A lone tyrosine stood among the leucines and methionines of the helical site on our target, an Hpt domain-containing protein from Telluribacter. Nothing here was measured at the bench: the structures and the effects on binding were all predicted by computation.

The target sequence, possibly one domain of the protein, was: MVPIQFPDALDNTILQELYADDVNYATLMFELFLSEIVPQVYELKQVAEQQNWPLFRQISHKIKPTFGMVGITQMEHWFDKLEAAQDLQSATEIIDVVHTKLAQVLPVIHSAHTHLKSLQDEN

The starting minibinder, 80 residues long, was: MNRTVAILIQALREEPTVENLKAVARYAVENPDSALAIAFALSFLYFLYPELFDDFDVDEVQKLDKEQLIRRLREFIRSS

The predicted pose of the binder on its target:
């Protein structure tokens, strides 16, 4: 079985540790991240604007560990900052950085998911 | 030989029950080389189905090493 090849922009060390050659598992996790987690990241700004800080911290805390599943663990640093934010201005500034970084990496994650699906079809 | 965890997670998505969640946990216990990868998946599943984790502290699980994780998962599987 050929090891799964992930794009260089993703953390291949953690992805190889998580998935090895289990194409079905990797495909499912990338699919769930794109369908379930990404929308929640984009909703954080609205939650901050509502100043519902308990919900904001809860969402930020729950999302933080999921970034490793698609190999973008560097996002955890920014989510640590989101959990520590104490006012709307600082939360909004960090959210804007997060949205920019996510938008930059999303095409790579989509490409990886497409590649995984093609590997899944070959088997 | 071993079933992929993806089949078990898909079954949980189709029928989100404690029994199906325990099946994912049992896979981790039976496949300890995959246990840490499954711990990451459990954090994600907690986001989707928090009510199924009533007796299971996801924050604590994220801090456990492999042997501690396996022990905690066995306790979860045996719980009612």
């Amino acid at each position: 079985m050929v090891p799964i090849q992930f794009p260089d922009a993703l953390d291949n060390t953690i992805l190889q540790e998580l998935y090895a050659d289990d194409v079905n598992y990797a495909t499912l996790m990338f699919e769930l991240f794109l369908s379930e987690i990404v929308p929640q990241v984009y909703e954080l700004k609205q939650v901050a604007e509502q100043q519902n800080w308990p919900l904001f911290r809860q969402i930020s805390h729950k999302i933080k560990p999921t970034f490793g599943m698609v190999g973008i663990t560097q996002m955890e640093h920014w989510f640590d900052k989101l959990e520590a934010a104490q006012d709307l201005q600082s939360a909004t500034e960090i959210i804007d950085v997060v949205h920019t970084k996510l938008a930059q990496v999303l095409p790579v994650i989509h490409s990886a998911h497409t590649h995984l699906k093609s590997l899944q079809d070959e088997n | 030989m071993n079933r992929t965890v993806a089949i078990l997670i898909q079954a949980l998505r189709e029928e989100p029950t404690v029994e199906n969640l325990k099946a994912v946990a049992r896979y981790a216990v039976e496949n300890p080389d995959s246990a840490l990868a499954i711990a990451f998946a459990l954090s994600f599943l907690y986001f989707l189905y928090p009510e199924l984790f009533d007796d299971f502290d996801v924050d604590e699980v994220q801090k456990l090493d492999k042997e501690q994780l396996i022990r905690r998962l066995r306790e979860f599987i045996r719980s009612s």

It faced the target mainly with helices 1 and 3. Each design was built on the best so far, the incumbent, and its edits were kept only if it came out ahead.

## Design 1: S43A

The binder's S43, on helix 3, rested against the target's P65. Changing it to alanine left the prediction level. Alanine still touched the proline, so the hydroxyl probably added little.

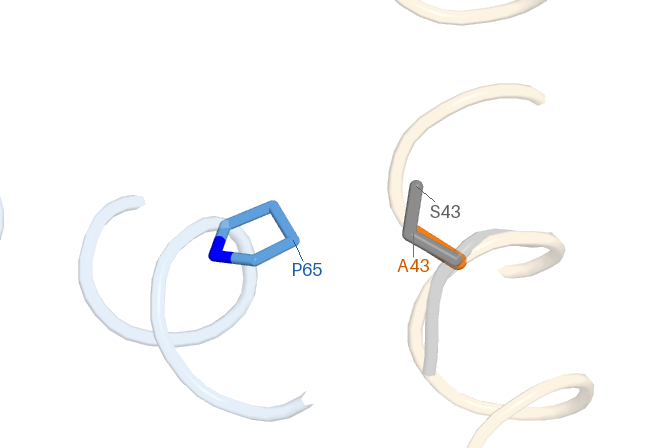
S43A beside the target's P65, with the old side chain gray, the new one orange and target residues blue. Throughout, dashed lines are the polar contacts of just the one model drawn; the discussion ignores those that don't recur across predictions.

## Design 2: R13V

On helix 1, valine replaced an arginine that leaned on the target's L32. This design came out even with the incumbent. Valine kept that contact, which apparently sufficed in this setting.

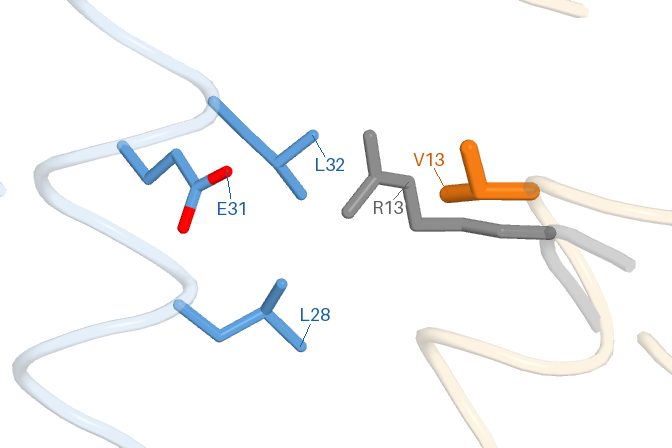
R13V with the target's L28, E31 and L32.

## Design 3: Q62V

The binder's Q62 reached from helix 4 to the target's P65. With valine there, the prediction hardly moved. The contact lapsed, suggesting that it was dispensable.

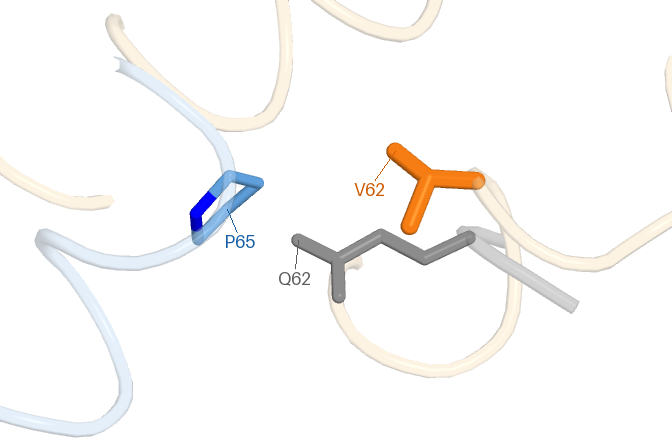
Q62V near the target's P65.

## Design 4: F47A

This edit removed a helix 3 ring that lay against the target's I37, Q40 and K62. The design came out far ahead in the prediction and became the incumbent. A47 nestled against the target's K62 and I63, with a backbone hydrogen bond to K62. The binder's L48 gained the target's L32, while its I9 lost M29. The ring had probably kept helix 3 from settling closely.

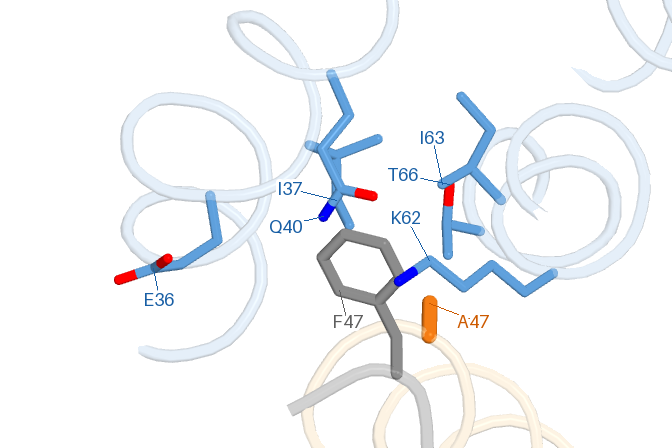
F47A among the target's I37, Q40, K62 and I63.

## Design 5: R13M

By now the binder's R13 touched the target's L28 and L32 and formed a salt bridge with E31. Methionine in its place came out behind in the prediction. Of those partners it kept only L32. Losing the charge pair was the likely cost, and would explain why valine was tolerated earlier, when there was no bridge to lose.

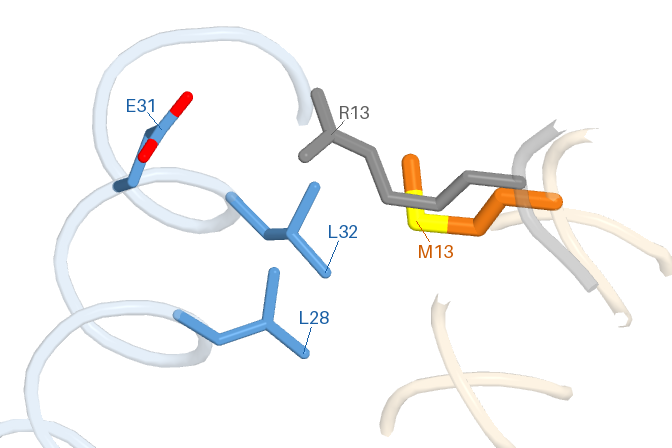
R13M with the target's L28, E31 and L32.

## Design 6: F44Q

The binder's F44, on helix 3, sat in a largely hydrophobic pocket made of the target's M29, L32, F33, I37, T66 and M69. Glutamine there put the design far behind in the prediction. It hydrogen-bonded to the backbone of M29 but otherwise touched only I37 and T66. A polar amide seemed a poor substitute for a ring that filled the pocket.

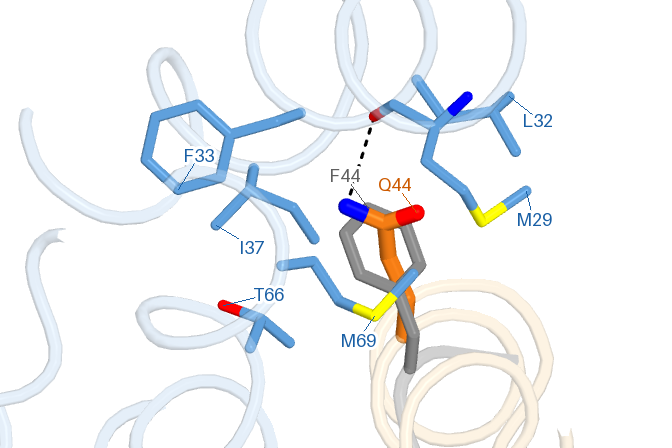
F44Q amid the target's M29, L32, F33, I37, T66 and M69.

## Design 7: T4H

Histidine replaced a loop threonine that only grazed the target's D22. The prediction was essentially unchanged. Histidine found no lasting partner, as might be expected at the edge of an interface.

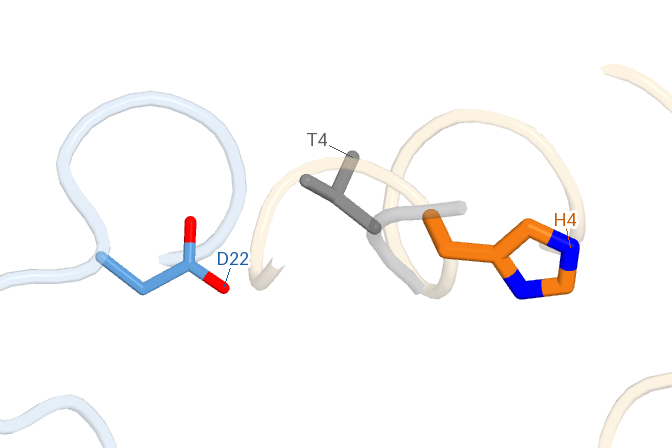
T4H near the target's D22.

## Design 8: Y46F

The binder's Y46, on helix 3, lay along the target's K62. Without its hydroxyl, the design finished level. Phenylalanine held the same contact, which presumably needed only the ring.

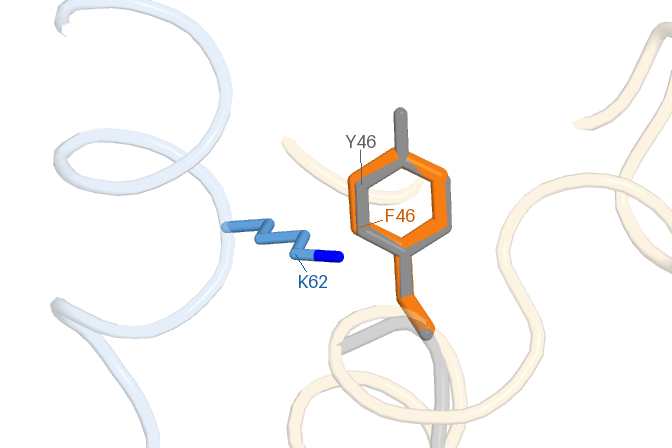
Y46F beside the target's K62.

## Design 9: A47F/E51D

One edit restored the ring at A47, which adjoined the target's K62 and I63; the other shortened a loop glutamate with no stable target contact. The pair came out far behind in the prediction. F47 returned to the target's I37, Q40 and K62 without the backbone hydrogen bond, and D51 stayed unengaged. Since design 4 had isolated position 47, the ring was the likely cause.

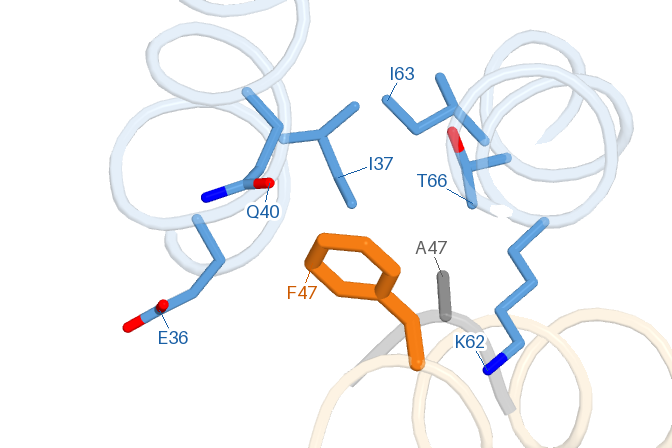
A47F among the target's I37, Q40, K62 and I63.

## Design 10: I9Y

On helix 1, I9 fitted against the target's Y25 and L28. In the prediction, tyrosine there fell far behind the incumbent. It kept both contacts and added M29, but the binder's A6 lost the target's N24 and Y25, and its R13 lost L28. The larger side chain may have pried its neighbours off the surface.

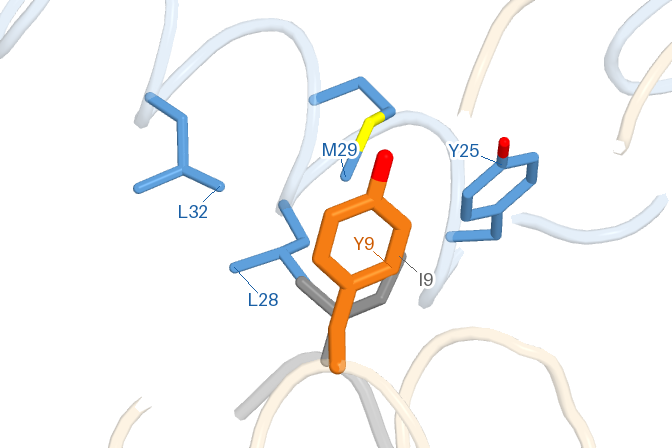
I9Y with the target's Y25, L28, M29 and L32.

## Design 11: A6F/F40Y

Two binder residues grew: A6, next to the target's N24 and Y25, and F40, on helix 3, next to L18 and M69. Together they came out neither ahead nor behind. F6 met the target's N24 and L28, and Y40 added I14, while the binder's R13 lost its salt bridge and its L48 left L32. Gains and losses may have cancelled.

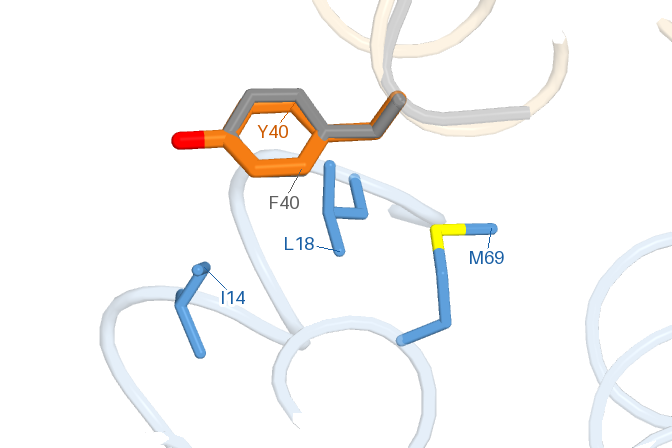
F40Y with the target's I14, L18 and M69.

## Design 12: F44R

Arginine took the place of the ring in the pocket around the target's M29, F33 and M69. This design landed far behind in the prediction. It could not be placed reliably on the target, so its contacts were unknown. As with glutamine, a polar group probably suited the oily pocket badly, and burying a charge is generally costly.

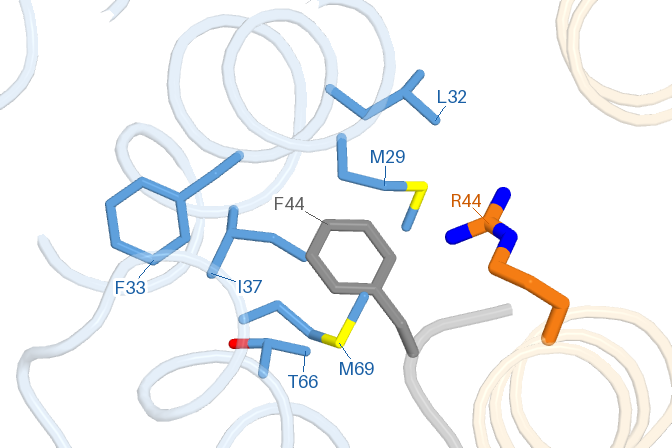
F44R laid onto the earlier design's pose, with the target's M29, L32, F33, I37, T66 and M69.

## Design 13: A37G

The binder's A37, on helix 3, touched the target's L18 and made a backbone hydrogen bond to Y25. Glycine drew level in the prediction. It merely brushed those residues, which suggested that neither interaction carried much weight.

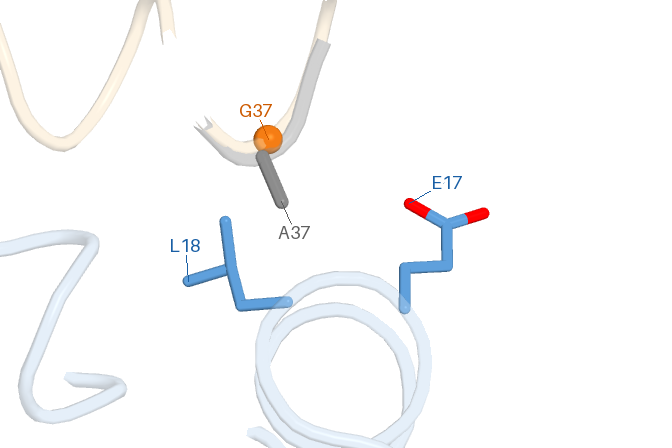
A37G near the target's E17 and L18.

## Design 14: V5L/F40R

Leucine replaced V5, which met the target's Y25 from helix 1, and arginine replaced F40, which met L18 and M69. The prediction put this pair far ahead, making it the incumbent. L5 stayed on Y25, and R40 kept only L18. Backbone hydrogen bonds appeared from the binder's R3 and A47 to the target's D22 and Q40, respectively. The binder's L48 reached I37, while its A37 lost both contacts. The binder may have settled into a better fit, but neither edit could be credited alone.

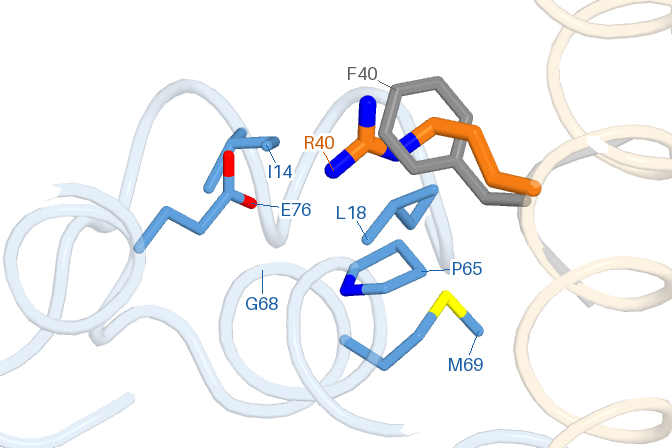
F40R with the target's I14, L18, P65, G68, M69 and E76.

## Design 15: I7E

The binder's I7, on helix 1, had no regular contact with the target. With glutamate there, the design came out ahead in the prediction and took over as incumbent. E7 also stayed clear of the target, and the binder's R3 lost its bond to D22. The contacts did not explain the gain, though a charged side chain may have suited an exposed position.

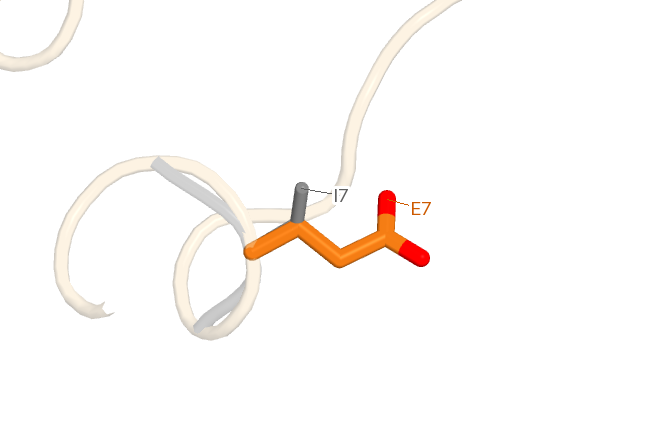
I7E, with no target residue near enough to draw.

## Design 16: R13A/L48W

Alanine replaced R13, partner to the target's E31 and L32, while tryptophan replaced L48, which lay across L32, E36 and I37 from helix 3. The result trailed far behind in the prediction. A13 lost both partners, W48 missed I37, and the binder's A47 lost its bond to Q40. The missing salt bridge, the added bulk or both could have been responsible.

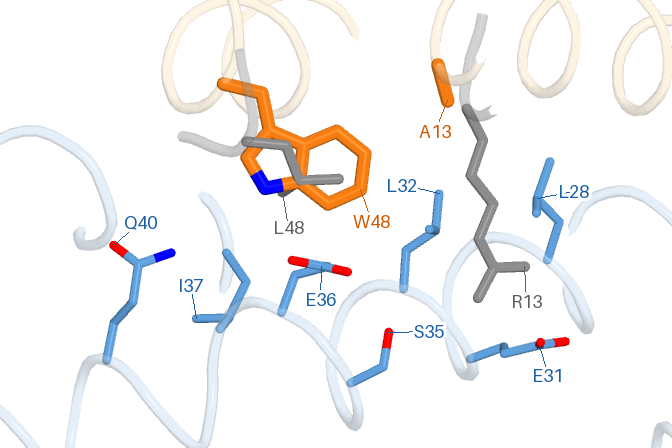
R13A/L48W with the target's E31, L32, E36, I37 and Q40.

## Design 17: A41F

On helix 3, A41 only skimmed the target's Y25 and M69. Phenylalanine there came out about even. It settled against the target's Y25 and M29, and the binder's S34 and L36 picked up E17, but its A6, I9 and A47 each gave up a partner. The ring seemed to redistribute contacts without net benefit.

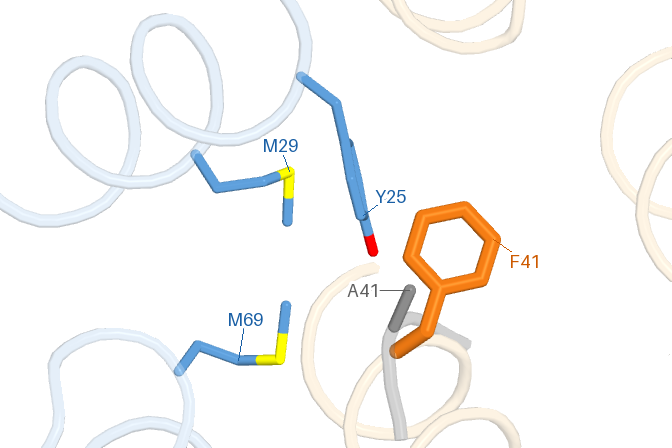
A41F with the target's Y25, M29 and M69.

## What the predictions favored

The best overall was design 15, which carried V5L/I7E/F40R/F47A and came out far ahead of the start, with a confidently predicted interface.

Its sequence was: MNRTLAELIQALREEPTVENLKAVARYAVENPDSALAIARALSFLYALYPELFDDFDVDEVQKLDKEQLIRRLREFIRSS

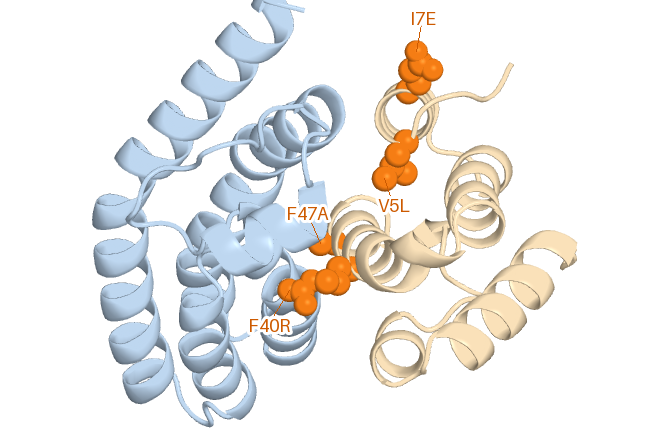
The final complex, with the target pale blue, the binder pale orange and side chains that differ from the start as orange spheres.

The predictions favored a binder anchored by phenylalanine at 44, in the target's hydrophobic pocket, with a small residue at 47 beside the target's K62. On helix 1 they favored isoleucine at 9, against the target's Y25, L28 and M29, and arginine at 13 where it could pair with E31. Leucine at 48 covered the target's L32 and I37, although it was never varied alone.

Leucine at 5 and arginine at 40 were favored as a pair, and glutamate was preferred at 7, away from the interface. Binder positions 4, 37, 41, 43, 46 and 62 tolerated the edits tried. For predicted binding, the things to avoid were polar or charged side chains at 44, bulky rings at 9 or 47, and alanine at 13 combined with tryptophan at 48.